Nanobody design against a Planctomycetota esterase

The target is an esterase from Planctomycetota, or possibly one domain of it. The site takes in Trp79, the loop from Ser82 to Asp86, the helix starting near Glu88, and patches around Thr116, Asp187 and Glu253. All structures and effects here come from a prediction model and may not reflect real binding.

Target sequence: MFNRVRSFSFPSSNLGSDAPEDFCPSELPLELREAWESWQQSDLTPDNYARSVNESDWPVSIYVPERYEDGYAYPLITWFHSDANDEEQLESVMNAVSPQNYIGLALRGNHEMTTTGGYRWDPGATGLAHGRVSLQQLLHLTVCRLRRTVHIHSERIFLAGSGHGADTAMQMLSLQPDWFAGAVLLDPFCETSALPEALPTALQNKPVLMSLSGNCGLEVLGRSVRSVRRLRAAGAVVDVDFTELPVDPGSSEARRIDHWIMDRVAREALV

Starting nanobody (VHH): DVQLVESGGGLVQPGGSLRLSCAASESFFILYAMAWYRQGPGEQRELVAVINIFGRTIYADSVKGRFTISRDNAKNMVYLLMSNLRPEDTAVYYCNRVSGSPWGQGTQVTVSS

The predicted pose of the binder on its target:
Amino acid sequence: MFNRVRSFSFPSSNLGSDAPEDFCPSELPLELREAWESWQQSDLTPDNYARSVNESDWPVSIYVPERYEDGYAYPLITWFHSDANDEEQLESVMNAVSPQNYIGLALRGNHEMTTTGGYRWDPGATGLAHGRVSLQQLLHLTVCRLRRTVHIHSERIFLAGSGHGADTAMQMLSLQPDWFAGAVLLDPFCETSALPEALPTALQNKPVLMSLSGNCGLEVLGRSVRSVRRLRAAGAVVDVDFTELPVDPGSSEARRIDHWIMDRVAREALV
Amino acid sequence: DVQLVESGGGLVQPGGSLRLSCAASESFFILYAMAWYRQGPGEQRELVAVINIFGRTIYADSVKGRFTISRDNAKNMVYLLMSNLRPEDTAVYYCNRVSGSPWGQGTQVTVSS
Repeated sequence: MFNRVRSFSFPSSNLGSDAPEDFCPSELPLELREAWESWQQSDLTPDNYARSVNESDWPVSIYVPERYEDGYAYPLITWFHSDANDEEQLESVMNAVSPQNYIGLALRGNHEMTTTGGYRWDPGATGLAHGRVSLQQLLHLTVCRLRRTVHIHSERIFLAGSGHGADTAMQMLSLQPDWFAGAVLLDPFCETSALPEALPTALQNKPVLMSLSGNCGLEVLGRSVRSVRRLRAAGAVVDVDFTELPVDPGSSEARRIDHWIMDRVAREALV
Repeated sequence: DVQLVESGGGLVQPGGSLRLSCAASESFFILYAMAWYRQGPGEQRELVAVINIFGRTIYADSVKGRFTISRDNAKNMVYLLMSNLRPEDTAVYYCNRVSGSPWGQGTQVTVSS
């Protein structure tokens, strides 16, 4: 069995099923099947947590390792897709980084790109579809709900993304530093909205990997340098990597991401 | 320094066909939706076709049914098969990831009798 990705929307308590029709729980490992069913009956979904969560119908993709171990608390990769894509990009990303080391989670971008198709992220993490719930709140609720069904280590939740998704991941880290173990930023645009003018001082020792194409334009490079300086001034430990000409997908670049994350996970485990 | 290399353009008669190629040097090519654009003399660059990472495609109305975009993720290549070409298809053709910069030099397509 290959690694499985499932997409579903969060249902309203008044509207029915918690899972998309094309999702089949019987394809999950037996241990996860009971957890999935428990997740479907979670009381976090509608009534007394936040009424506006029930009014949000937000597509989600979840990636579970092929050989899931129920006694192990996994690191989580929270993926923010690139422009003209959607939450289904998660499978390609997780397969490239590691099919075994992580649980993955991706939300759909909050802005539909009608000309190109697919979705993107609005600057400033606003404009949620159907929602009074911010992206930060939605992500938090989604992670909490997911943790009721699979074992995720609460101190090993990483943000990751590419392009404008990387900008969104960078913004999320700066807004909610206590929730995340670090961030992996692939080809960020580093637009002004990605980091607020005043950064919280609570980025002490937060690891950040920023990977830039060796041929990015001078404006992007300049903004990236400024963003690195600002993150470091706020206390983050920023590793900058320049990727060279194209190599096979799932090759040394993806392995570098896996090694970078697992290095951080291993260091924390020895404490 | 040029990280998108378009090729395959040329002079062709109306009704003819051409196959354009784009060698993309993007790291993590599998992360990006790719597109072909074109720019005619004195015109703005316009979207021609998009292909996402799963092979789903979108075409400008002016080329639907005549052009086919495809990609080869193993080779980091994007293709545009152009059939039944018309004089109004004359342009410099460019490829890029969606929202990407910088641009390559493009490849000239000229449709003339």

Numbering is sequential along each chain, with no antibody scheme applied. Swaps are always in the binder, and each mutant is compared with the parent sequence, the best design up to that point.

When you put S27E+F28D into the binder, predicted affinity falls sharply. In the parent's CDR1, Ser27 hydrogen bonds to the target's Thr243, and Phe28 lies against its Leu186, Glu253 and Ile257. The mutant has no reliable pose. Acids probably suit this partly greasy, partly acidic patch poorly, though neither swap is tested alone.

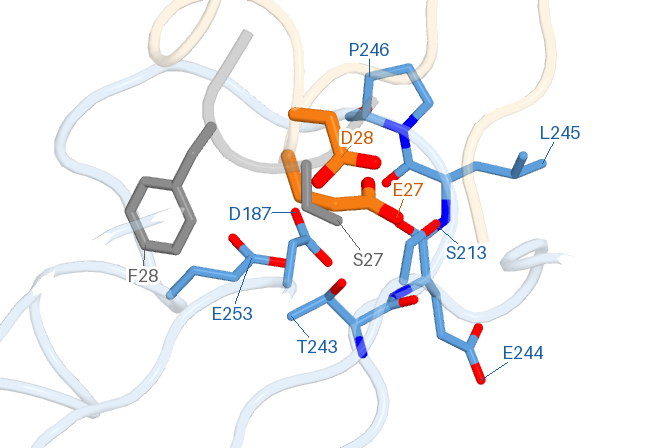
S27E+F28D laid onto the parent pose near the target's Asp187, Thr243 and Glu253, with old side chains gray, new ones orange and target residues blue. In every panel, a dashed line is a polar contact in that particular model; only those that persist from model to model count as bonds in the text.

In the A33I mutant, predicted recognition of the target is much poorer than in the parent. Ala33 of CDR1 rests on the target's Ala84, and with isoleucine the model cannot place the binder with confidence. A branched side chain likely needs more room than this spot offers.

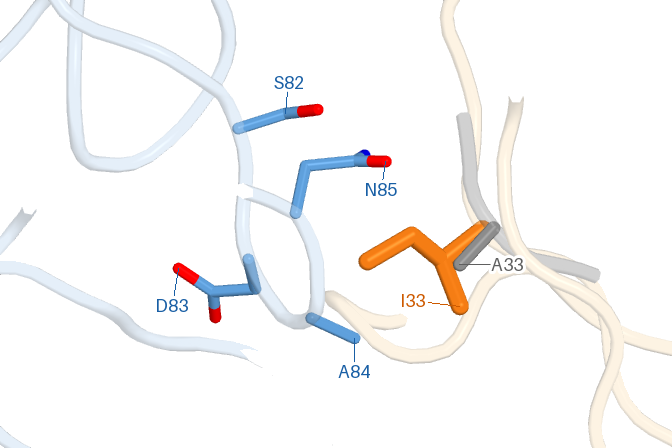
A33I laid onto the parent pose, beside target residues Ser82 to Asn85.

For L31N+Y32V, the predicted outcome is a large loss of affinity. In CDR1, Leu31 touches the target's Trp79 while its backbone hydrogen bonds to Ser82, Asn85 and Gln89. The neighboring Tyr32 packs against the target's Ser82 and Ser162 and hydrogen bonds to Asp187. No dependable pose emerges, and either the polar asparagine or the missing phenol could be responsible.

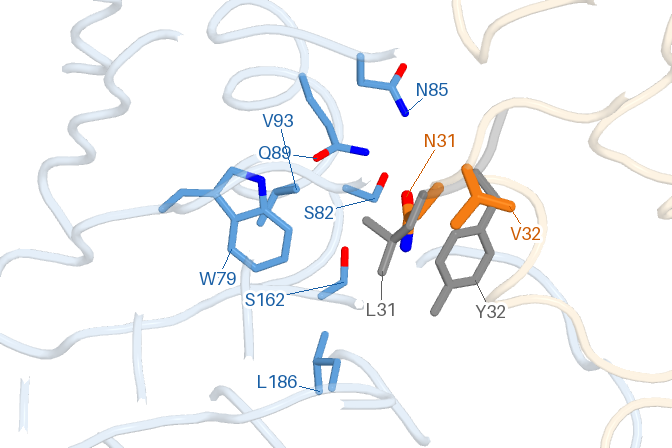
L31N+Y32V laid onto the parent pose, with the target's Trp79, Ser82 and Ser162.

All told, the L31M mutant is predicted to bind more weakly. Methionine keeps the Trp79 contact and backbone hydrogen bonds, and also reaches the target's Leu186. The contacts do not explain the loss, though a longer, more flexible side chain may settle less well here.

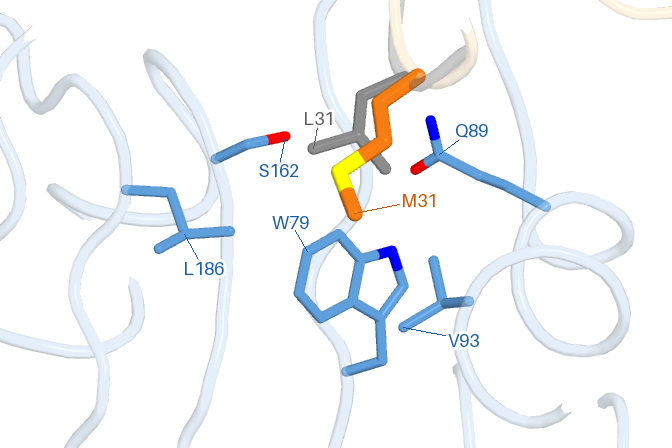
L31M with the target's Trp79, Val93 and Leu186.

Compared with the parent, the binder carrying S27D+I53P shows a steep drop in computed affinity. The swaps replace Ser27, which bonds to the target's Thr243, and Ile53 of CDR2, which leans on its Gln89. The mutant's placement is uncertain. Aspartate may be repelled by nearby target acids, or proline may distort CDR2.

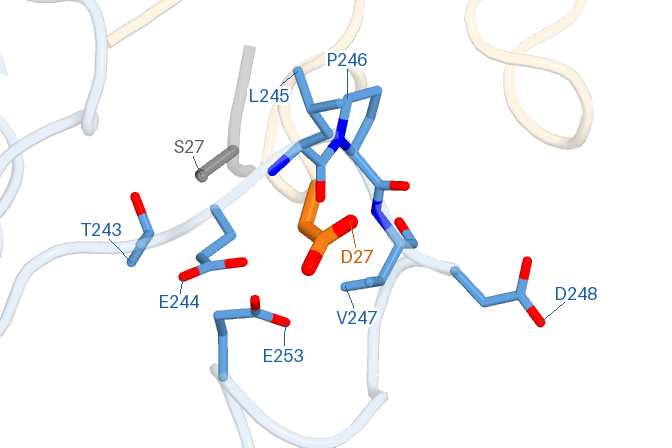
S27D laid onto the parent pose, near the target's Thr243, Glu244 and Glu253.

By the model's reckoning, A33Y+I53R is a far weaker binder than the parent. Both swaps add bulk where the binder already meets the target, at Ala84 and Gln89 respectively. No convincing pose is found, which suggests crowding, but their separate effects cannot be read from this mutant.

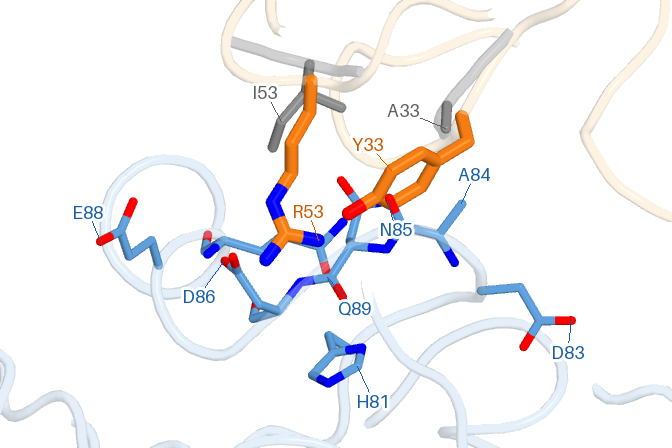
A33Y+I53R laid onto the parent pose, with the target's Ala84, Asp86, Glu88 and Gln89.

Putting S99R into the binder lowers predicted affinity greatly. Ser99 of CDR3 sits against the target's Asp83 and hydrogen bonds to it. Arginine could in principle pair with that acid, yet the model settles on no pose. It may be too long for so close a contact, and the target's Arg120 is nearby.

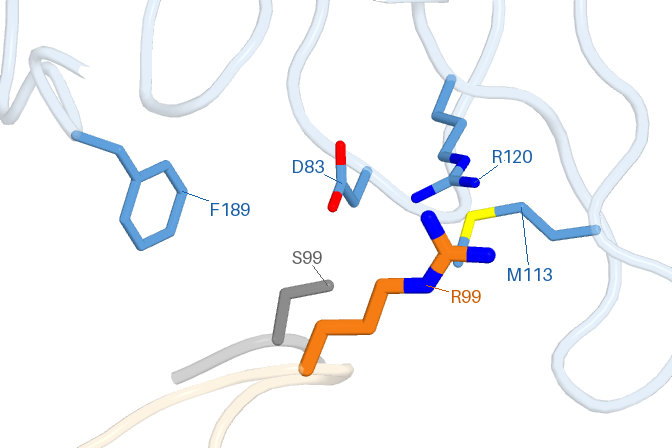
S99R laid onto the parent pose, with the target's Asp83, Met113, Arg120 and Phe189.

In the V98I mutant, modelled recognition is about equal to the parent's. Val98 of CDR3 contacts the target's Ala84 and Thr116. Isoleucine keeps both and adds Asp83, while the binder's Phe28 gains a contact with Asp187. The extra carbon seems to fit without helping, and the swap is not kept.

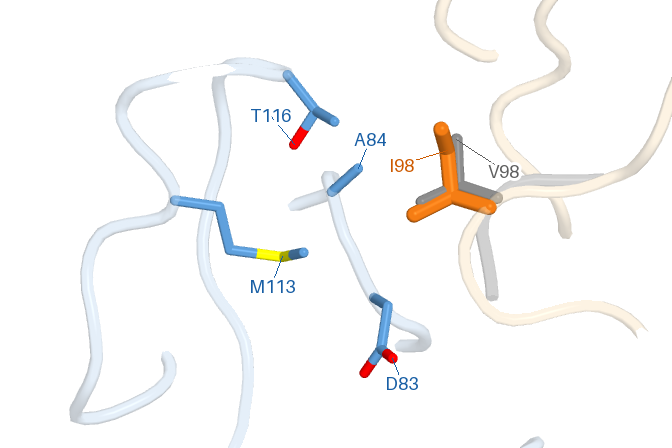
V98I with the target's Asp83, Ala84 and Thr116.

For V98T, the prediction is essentially no change in affinity. The binder adopts a different pose, however, with Thr98 on the target's Pro246 instead of Ala84 and Thr116. The tie therefore says little about whether a hydroxyl suits the original spot. Valine stays.

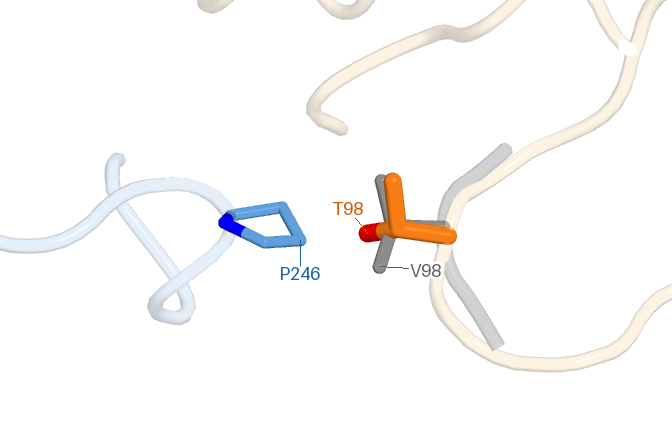
V98T beside the target's Pro246, with the parent laid onto the new pose.

Overall, the Y32D mutant is expected to bind much more weakly. It gives no trustworthy pose. Aspartate removes the ring that lies against the target's Ser82 and Ser162, and brings negative charge toward Asp187, the tyrosine's hydrogen bond partner. Together with L31N+Y32V, this suggests that the position needs tyrosine's size and hydroxyl.

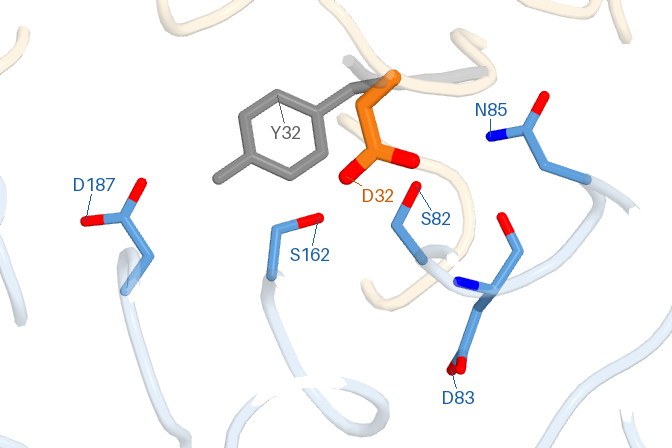
Y32D laid onto the parent pose, with the target's Ser82, Ser162 and Asp187.

Relative to the parent, the binder carrying F28L+I53S shows a large gain in predicted affinity. Leu28 still touches the target's Leu186 and Glu253 but not Ile257. Where Ile53 only packed against the target's Gln89, Ser53 hydrogen bonds to it and to Asn85, which its backbone also engages. A small hydroxyl plausibly suits these amides, but neither swap is isolated, so the gain belongs to the pair. This mutant becomes the parent sequence.

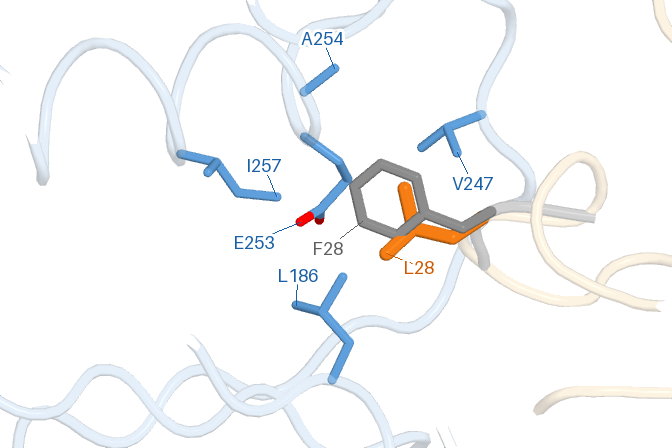
F28L with the target's Leu186, Glu253 and Ile257.

As the model has it, L31V is a stronger binder than its parent. Valine keeps the contact with the target's Trp79 and the backbone bonds to Ser82, Asn85 and Gln89, and adds Ser162. Elsewhere, the binder's Ser25 backbone bonds to the target's Ser213, Ser27 bonds to Asp187, and Tyr32 regains contact with Ser162. Given methionine's result, a compact hydrophobic residue may let CDR1 seat better. The swap is carried forward.

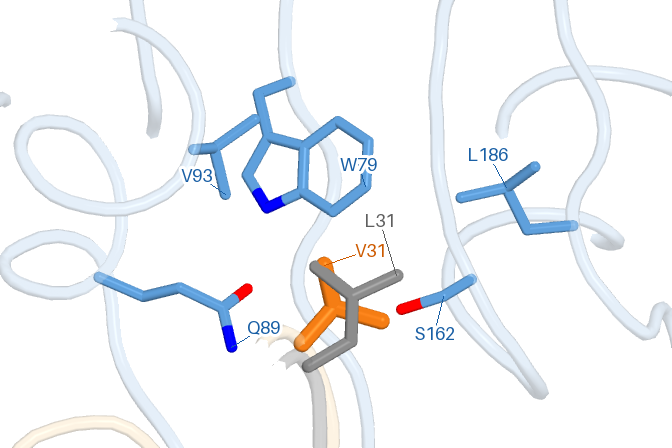
L31V with the target's Trp79, Gln89 and Ser162.

When you add F54L, predicted affinity rises. In this parent, Phe54 of CDR2 lies across the target's Asp86, Glu88 and Gln89. Leucine keeps Glu88 and Gln89 but leaves Asp86, and the binder's Val31 loses touch with Ser162. These lost contacts do not explain the gain, though a smaller side chain may sit more easily on this acidic surface. The swap joins the parent sequence.

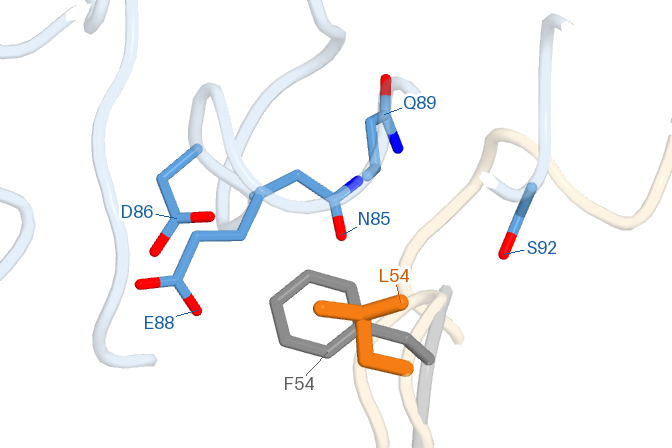
F54L with the target's Asp86, Glu88 and Gln89.

In the R56K mutant, predicted recognition roughly matches the parent's. Arg56 of CDR2 forms salt bridges with the target's Asp86 and Glu88, whereas lysine makes no lasting contact. The bridges may contribute little, or a nearby positive charge may be enough. Arginine is retained.

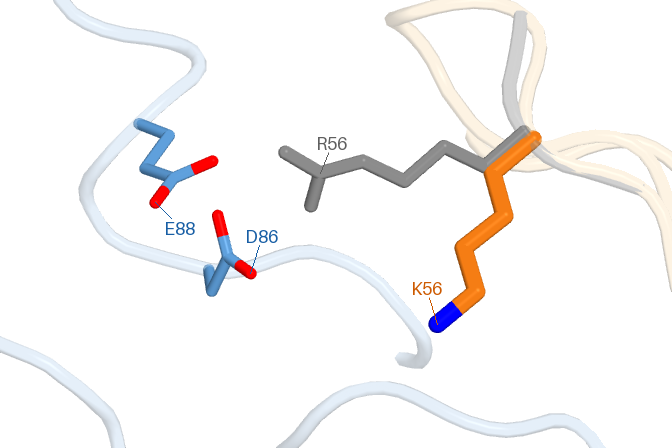
R56K with the target's Asp86 and Glu88.

For A33Y alone, the predicted outcome is a severe loss of affinity. Tyrosine replaces the methyl group resting on the target's Ala84, and the binder can no longer be placed reliably. As with isoleucine, lack of space is the likely cause. Alanine stays.

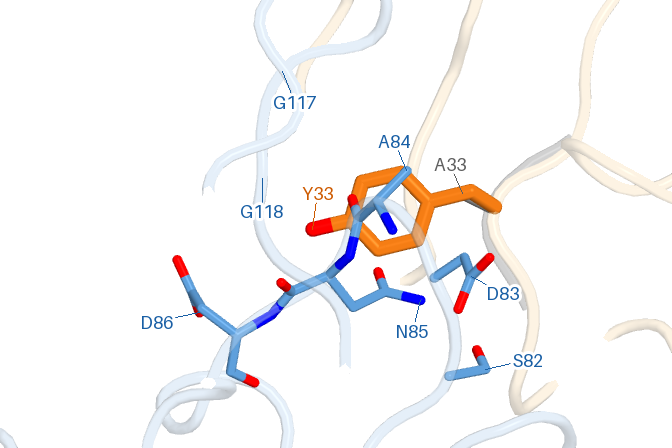
A33Y laid onto the parent pose, with the target's Asp83, Ala84, Asn85 and Gly117.

The best design carries F28L+L31V+I53S+F54L. It is predicted to bind far better than the starting nanobody, and the model is confident in its interface.

Final sequence: DVQLVESGGGLVQPGGSLRLSCAASESLFIVYAMAWYRQGPGEQRELVAVINSLGRTIYADSVKGRFTISRDNAKNMVYLLMSNLRPEDTAVYYCNRVSGSPWGQGTQVTVSS

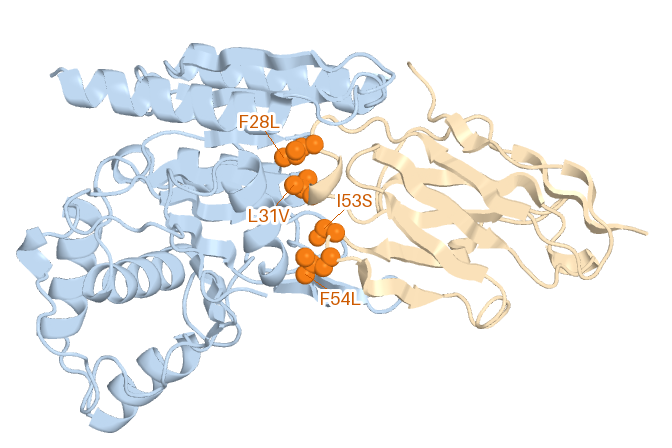
The final complex, with the target pale blue, the binder pale orange and the side chains that differ from the start as orange spheres.

The predictions favor a binder that fits closely around the target's Ser82 to Gln89 stretch. CDR1 appears to carry much of the interface: a compact hydrophobic residue at 31 against Trp79, with its backbone hydrogen bonds intact, tyrosine at 32 bonding to Asp187, and alanine at 33 against Ala84. Leucine at 28 on Leu186 and serine at 53 bonding to Asn85 and Gln89 are favored as a pair, and leucine is preferred to phenylalanine at 54. In CDR3, position 98 accepts valine or isoleucine, and 99 does better with serine than arginine against Asp83. Position 56 takes arginine or lysine.

The changes to avoid, by the same predictions, are bulk at 33, methionine at 31, arginine at 99 and aspartate at 32. Acids at 27 and 28, and proline or arginine at 53, are also suspect, although they appear only in double mutants.